Biochemist: The target is a DUF2508 domain-containing protein, possibly just one domain of it: MLQTPSKTTRTLLSPRIPRDNEHERYHPELEEELKECLFCLRRNAMMFDLEVDSDLIEQRIYERQALLCRYRYLLARARELGLHTILKKYQPIG

The starting nanobody, numbered sequentially along its chain, is: EVQLVESGGGVVQPGGSLRLSCVASRIELSMNSNAWYRQTPGNQRDWLATIYFSGNIKYADSVKGRFTVSRDNAKNTVYLQMNSLRPEDTALYYCRDTFKDYWGQGTLVTVSS

Folding the sequences together gives this model.
């Protein structure tokens, strides 16, 4: 853990509520997590279209649902953190 | 409680190598994304590299070619292999689960002759 200066009480959290741009700079990976999740959803859709075995088709359906849950969680994190630029760029799915 | 514990820091000469470890407990790293950061006194934390749940890896330009991230799911551990170290790499290094937003406490790396 990064040791804070003696003037702050929390090492990894801002002592004040961050604004959109400040928090996005502090957590640049949230947008990358959203992009990665969307890439995985796109890949899953491609593999689903190629699948012919009924059990493997069903597997692709459950994989899609899991990825959608992950995407919703990431958007909820963005909303909780007040990241309005990200929320405008990445819309809910389903 | 979730814990991320970094280790492997120390003192090394310029041009040397170190391998940092980040061991997780009460969270499964393979289902999440993991990143390495470093911080020098008086500066903000610098992002270095991320390994995503998909297995995709991204590096900051400042460390490409010198640092390598890997993950051992059986040990619930993420590694940072640092080669060709320079004095400017001296910093507190810490890992982060970027999906759930947990941070380790850090491990100190000093590159000095």

Structural biologist: All structures and binding effects here come from computed predictions, not from measurements.

Biochemist: The first step changes the binder's tyrosine 52 to asparagine, in CDR2. What happens?

Structural biologist: It is predicted to destabilize the complex, and is not kept. Tyr52 lies against the target's Glu32, Glu33 and Glu36. The asparagine variant cannot be placed reliably, so its contacts are unknown, but the small amide probably cannot cover that helical surface as a ring does.

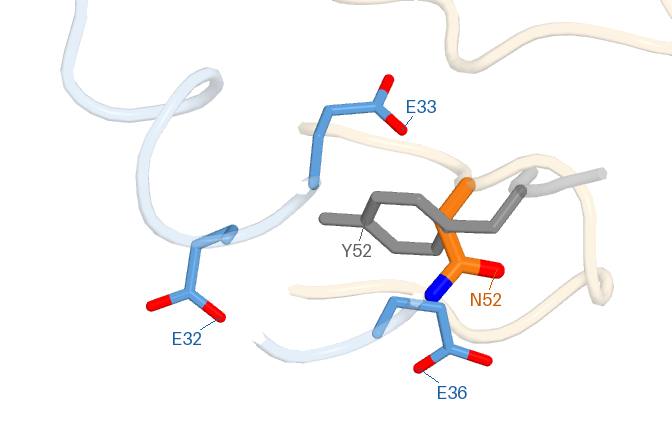
Tyrosine 52 to asparagine beside target Glu32, Glu33 and Glu36, with the old side chain gray, the new one orange and target residues blue. Only one of the repeated predictions is pictured each time, with dashes for its possible hydrogen bonds; the text goes by what most predictions agree on, which may be fewer bonds.

Biochemist: What about arginine 96 to glutamine, in CDR3?

Structural biologist: The predicted effect is neutral, so arginine stays. Its salt bridge to target Glu29 disappears, and glutamine finds no lasting partner. The binder shifts, bringing its Ser54 against target Phe39 and its Thr98 into a backbone hydrogen bond with target Arg77, which may compensate.

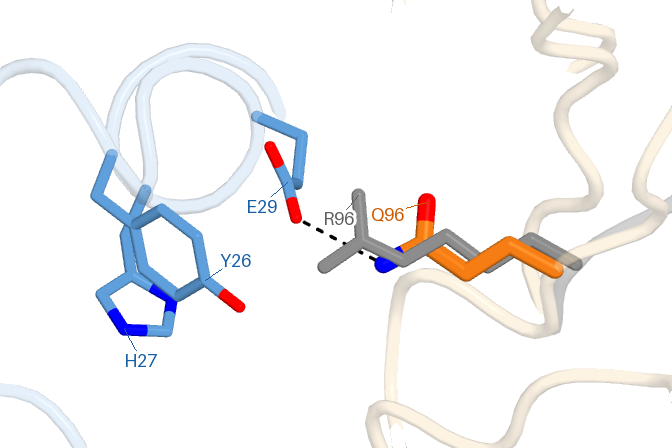
Arginine 96 to glutamine, with target Tyr26, His27 and Glu29.

Biochemist: And asparagine 32 to serine in CDR1, with asparagine 56 to threonine in CDR2?

Structural biologist: The pair is predicted to stabilize the complex and becomes the best design so far. Ser32 grazes target Arg70, where asparagine had no stable contact. Thr56, like its predecessor, hydrogen-bonds to and rests against target Glu36. As the pose moves, binder Lys100 loses its packing on target Tyr73, and binder Asp101 its salt bridge to target Arg77. These contacts don't explain the gain, and neither change can be credited alone.

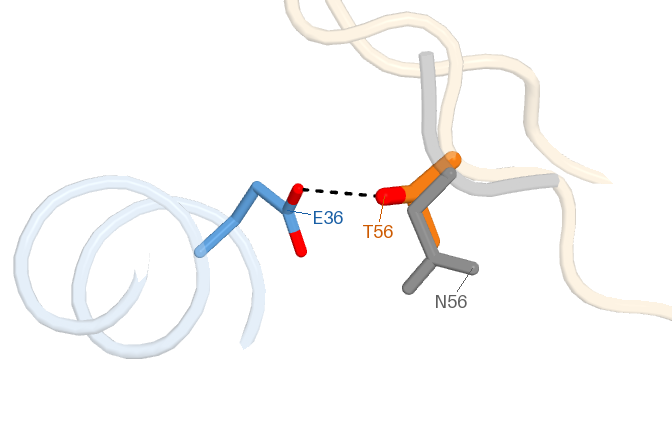
Asparagine 56 to threonine, with target Glu36.

Biochemist: On that design, what does lysine 100 to arginine do in CDR3?

Structural biologist: Predicted stability is essentially unchanged, and lysine remains. Although the pose adjusts, both long, positive side chains only skim the target's Tyr73 and Arg77.

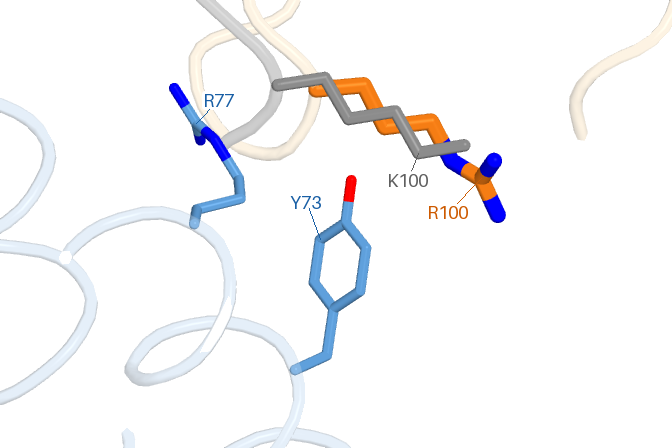
Lysine 100 to arginine, with target Tyr73 and Arg77.

Biochemist: Next door, how does aspartate 101 to glycine fare?

Structural biologist: The predicted effect is strongly positive, making this the best design so far. Both residues make only marginal contact with target Arg77, but the binder resettles. Its Phe53 gains packing on target Cys37 and its Lys100 returns to target Tyr73, although its Arg96 now approaches the like charge of Arg77. Glycine's small size and flexibility may let CDR3 seat better.

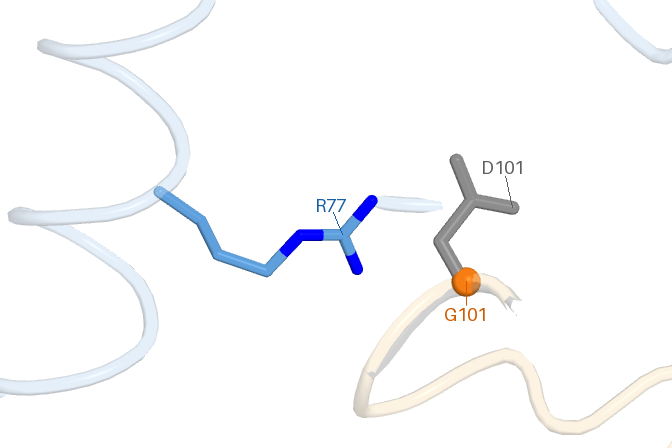
Aspartate 101 to glycine near target Arg77, with the old binder laid onto the new pose.

Biochemist: With Gly101 in place, what about phenylalanine 53 to glutamate, in CDR2?

Structural biologist: That is predicted to destabilize the complex, so Phe53 stays. Its ring sits among the target's Glu36, Cys37, Cys40, Leu67 and Arg70. Glutamate keeps only Arg70, and binder Ser54 stops packing on Glu36 as the pose shifts. A carboxylate probably suits this partly hydrophobic patch poorly, especially beside acidic Glu36.

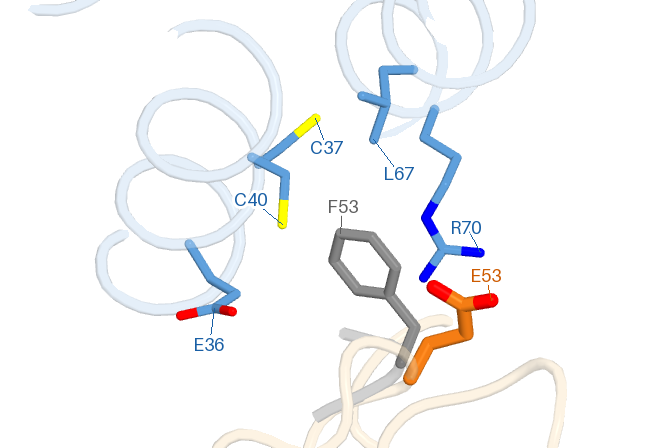
Phenylalanine 53 to glutamate, with target Glu36, Cys37, Cys40, Leu67 and Arg70.

Biochemist: What comes of arginine 96 to histidine?

Structural biologist: Its predicted effect is negative, and it is dropped. Arginine's packing and salt bridge with target Glu29 give way to a hydrogen bond. Escaping target Arg77 and moving binder Lys58 onto target Met1 apparently don't compensate. Since glutamine was tolerated in the starting design, the cost may reflect histidine's shape or the newer pose as well as charge.

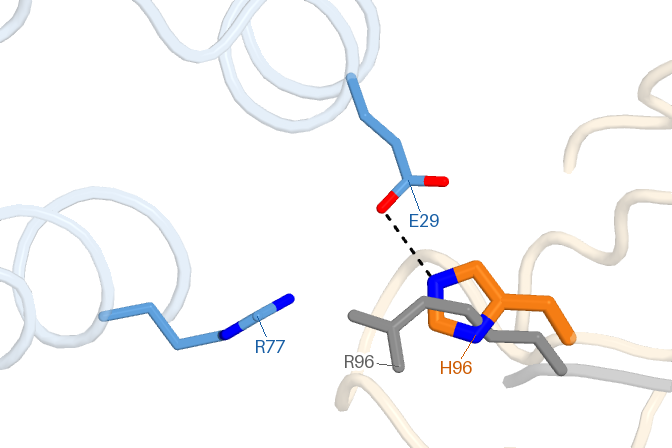
Arginine 96 to histidine, with target Glu29 and Arg77.

Biochemist: How about lysine 58 to isoleucine in CDR2, plus glycine 101 to tyrosine?

Structural biologist: Together they are predicted to destabilize the complex, and neither is kept. Position 58 loses its salt bridge to target Glu32 and merely brushes target Arg10. Tyr101 packs against target His27 and Arg77, but the binder moves, losing Ser54's packing on target Glu36 and Thr98's backbone bond to Arg77. The missing charge, the added bulk or both could be responsible.

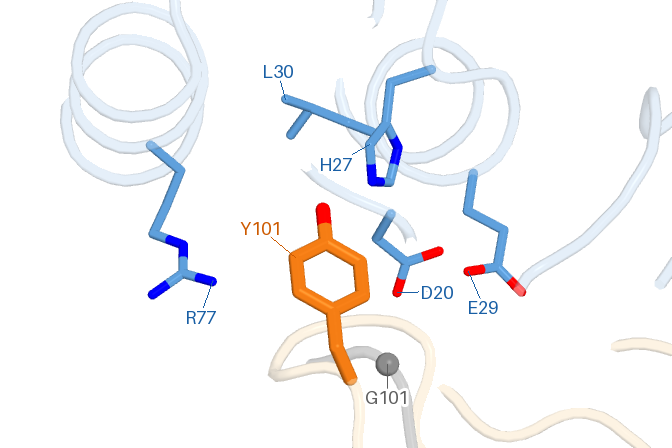
Glycine 101 to tyrosine, with target Asp20, His27, Glu29, Leu30 and Arg77.

Biochemist: And methionine 31 to threonine in CDR1, with tyrosine 52 to phenylalanine?

Structural biologist: The prediction shows no real difference, so the best design so far stands. Position 31 hydrogen-bonds to target Arg70 through the backbone, which either residue can do. Phe52 covers target Glu32, Glu33 and Glu36 just as tyrosine does.

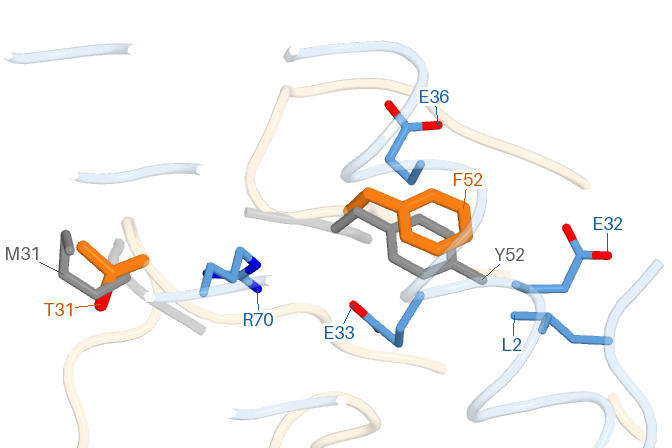
Methionine 31 to threonine and tyrosine 52 to phenylalanine, with target Leu2, Glu32, Glu33, Glu36 and Arg70.

Biochemist: What follows from serine 32 to proline, with arginine 96 to asparagine?

Structural biologist: The predicted effect is negative, and both are discarded. Pro32 loses serine's light touch on target Arg70, while the short Asn96 hardly reaches target Glu29. In the shifted pose, binder Met31 and Ser33 gain contacts with Arg70, and binder Thr98 with target Glu33, but Thr98 and Phe99 lose their backbone bonds to target Arg77. Those losses and the missing salt bridge may outweigh the gains, though the two changes cannot be separated.

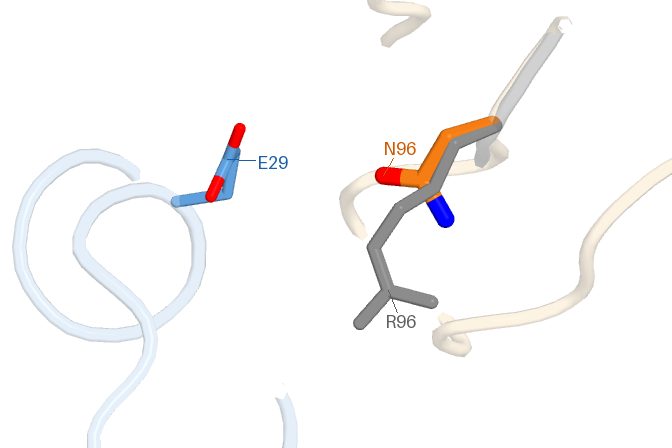
Arginine 96 to asparagine near target Glu29, with the old binder laid onto the new pose.

Biochemist: What does tyrosine 52 to phenylalanine do by itself?

Structural biologist: It is predicted to leave stability about the same, and tyrosine is retained. The pose moves, yet the ring still lies on target Glu32, Glu33 and Glu36, suggesting the hydroxyl contributes little.

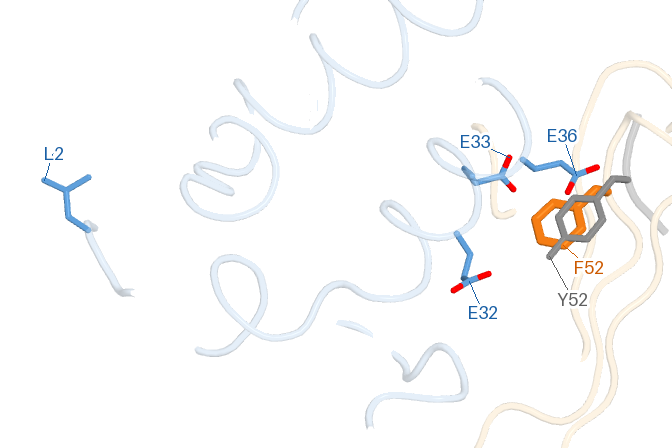
Tyrosine 52 to phenylalanine, with target Leu2, Glu32, Glu33 and Glu36.

Biochemist: Now take serine 33 to histidine in CDR1, and phenylalanine 99 to isoleucine in CDR3.

Structural biologist: They are predicted to destabilize the complex greatly, and are set aside. Ser33 hydrogen-bonds to target Glu33, while Phe99 lies against target Arg70, Tyr73 and Leu74 and makes a backbone bond to Arg77. The variant has no trustworthy pose. Histidine might crowd its site, or isoleucine might fail to replace the flat ring, but this step cannot distinguish them.

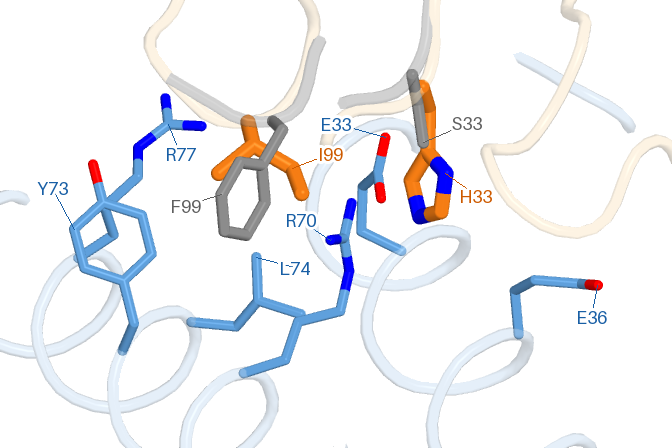
Serine 33 to histidine and phenylalanine 99 to isoleucine, laid onto the earlier design's pose, with target Glu33, Glu36, Arg70, Tyr73, Leu74 and Arg77.

Biochemist: In CDR2, what about serine 54 to arginine with threonine 56 to methionine?

Structural biologist: The predicted effect is negative, so serine and threonine stay. Both hydroxyl-bearing residues hydrogen-bond to target Glu36, and neither replacement does, although Met56 still packs there. Arg54 reaches target Cys40 and forms a salt bridge with Glu63, but also nears the positive Arg43. The shift takes binder Phe53 off target Cys37. The new salt bridge seems too little to repay these costs.

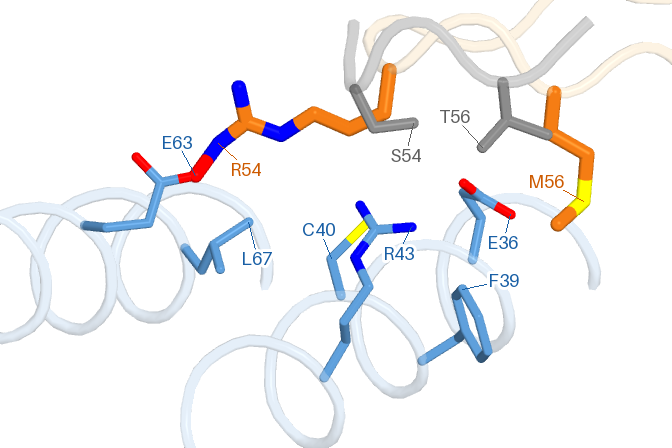
Serine 54 to arginine and threonine 56 to methionine, with target Glu36, Phe39, Cys40, Arg43, Glu63 and Leu67.

Biochemist: And phenylalanine 53 to tyrosine?

Structural biologist: The predicted effect is about neutral, and phenylalanine remains. Tyrosine keeps the target's Cys40 and Arg70 but gives up Glu36, Cys37 and Leu67, while binder Ser54 shifts its packing from Glu36 to target Phe39. Set beside the glutamate result, this suggests that an aromatic ring matters more than its exact seating.

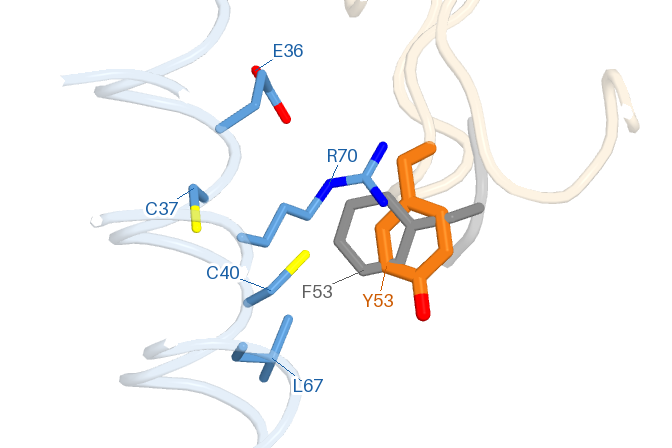
Phenylalanine 53 to tyrosine, with target Glu36, Cys37, Cys40, Leu67 and Arg70.

Biochemist: What happens with serine 54 to isoleucine?

Structural biologist: The predicted effect is strongly negative, so it goes no further. Serine fits against target Glu36 and hydrogen-bonds to it. No dependable pose emerges with isoleucine, so the reason is uncertain, but its branched hydrocarbon cannot make that bond and may crowd the site.

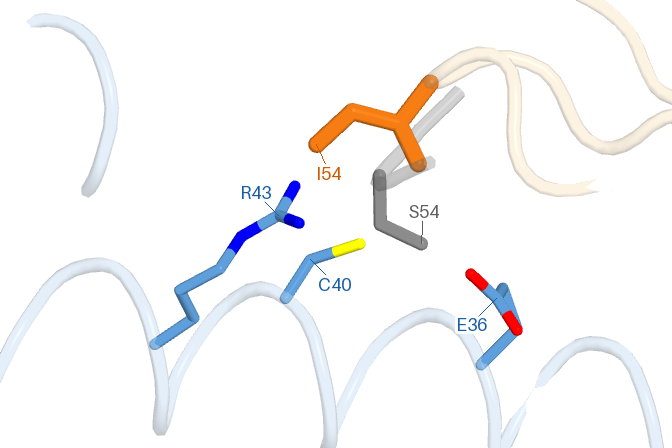
Serine 54 to isoleucine, with target Glu36, Cys40 and Arg43.

Biochemist: What about leucine 29 to valine, in CDR1?

Structural biologist: This is predicted to stabilize the complex, and it becomes the best design so far. Neither residue holds any lasting contact with the target. The pose shifts, however, and the binder's framework Trp47 comes to rest on target His27. The benefit is presumably indirect, perhaps through how CDR1 sits.

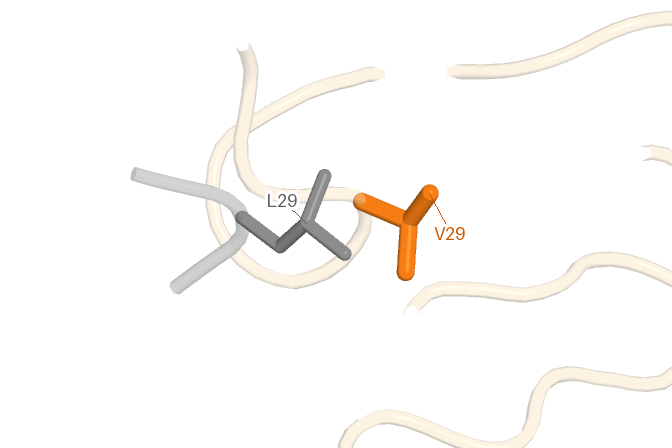
Leucine 29 to valine, with no target residue close enough to be drawn.

Biochemist: Carrying Val29 forward, how does serine 32 to tyrosine fare?

Structural biologist: It is predicted to destabilize the complex severely, and serine stays. Despite its size, tyrosine still only grazes target Arg70. Binder Tyr102 gains packing on target His23, but binder Trp47 leaves target His27 and binder Thr98 loses its backbone bond to target Arg77. The bulk may disturb the loop and so displace the binder.

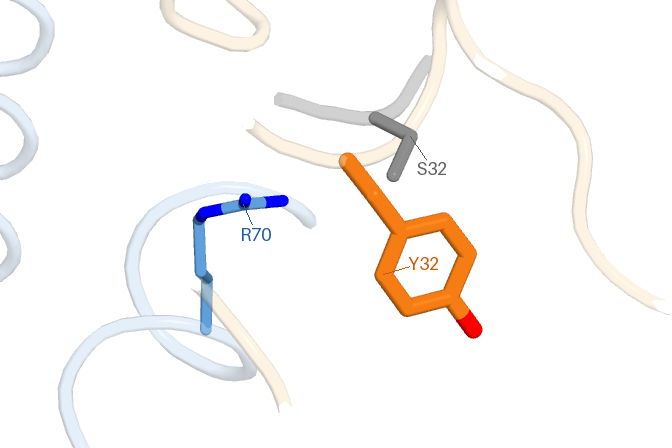
Serine 32 to tyrosine, with target Arg70.

Biochemist: And tyrosine 52 to leucine?

Structural biologist: The predicted effect is negative, so tyrosine remains. Leucine touches target Glu36 but no longer Glu32 or Glu33, and the shift again separates binder Trp47 from target His27. With asparagine also unfavorable and phenylalanine tolerated, this position appears to need a broad aromatic face.

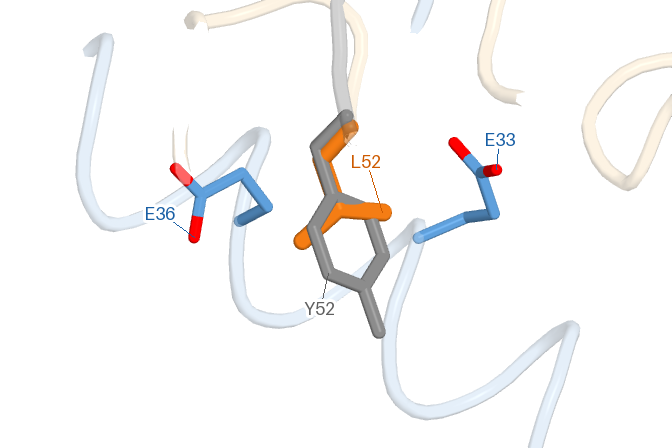
Tyrosine 52 to leucine near target Glu33 and Glu36, with the old binder laid onto the new pose.

Biochemist: Which design is best overall?

Structural biologist: The one combining leucine 29 to valine, asparagine 32 to serine, asparagine 56 to threonine and aspartate 101 to glycine. Its interface is confidently modelled, and it is predicted to form a much more stable complex than the start.

Its sequence is: EVQLVESGGGVVQPGGSLRLSCVASRIEVSMSSNAWYRQTPGNQRDWLATIYFSGTIKYADSVKGRFTVSRDNAKNTVYLQMNSLRPEDTALYYCRDTFKGYWGQGTLVTVSS

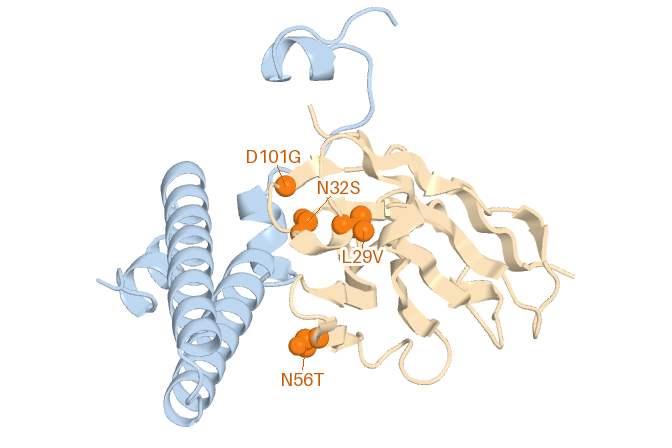
The whole final complex, with the target pale blue, the binder pale orange and side chains that differ from the start as orange spheres.

Biochemist: So what does this target want from a binder?

Structural biologist: The predictions favor aromatic rings on its helices: binder position 52 across target Glu32, Glu33 and Glu36, and 53 against target Cys40, Leu67 and Arg70. Binder Phe99 covers target Arg70, Tyr73 and Leu74, though it was never changed alone.

Around these, they favor small hydroxyl-bearing residues, with binder Ser54 and Thr56 bonding to target Glu36, and Ser33 and Thr98 to target Glu33. Positive side chains meet the acidic surface, binder Lys58 at target Glu32 and Arg96 at target Asp20 and Glu29, although glutamine could replace that arginine early on. Backbone bonds to target Arg70 and Arg77 add support, as do framework Tyr37, Gln44 and Trp47 at target Glu29, Tyr26 and His27 respectively.

They also favor compact residues at binder positions 29, 32 and 101, which make little or no direct contact. They argue against losing the ring at 52, an acid at 53, bulk at 32 or 54, and histidine at 96.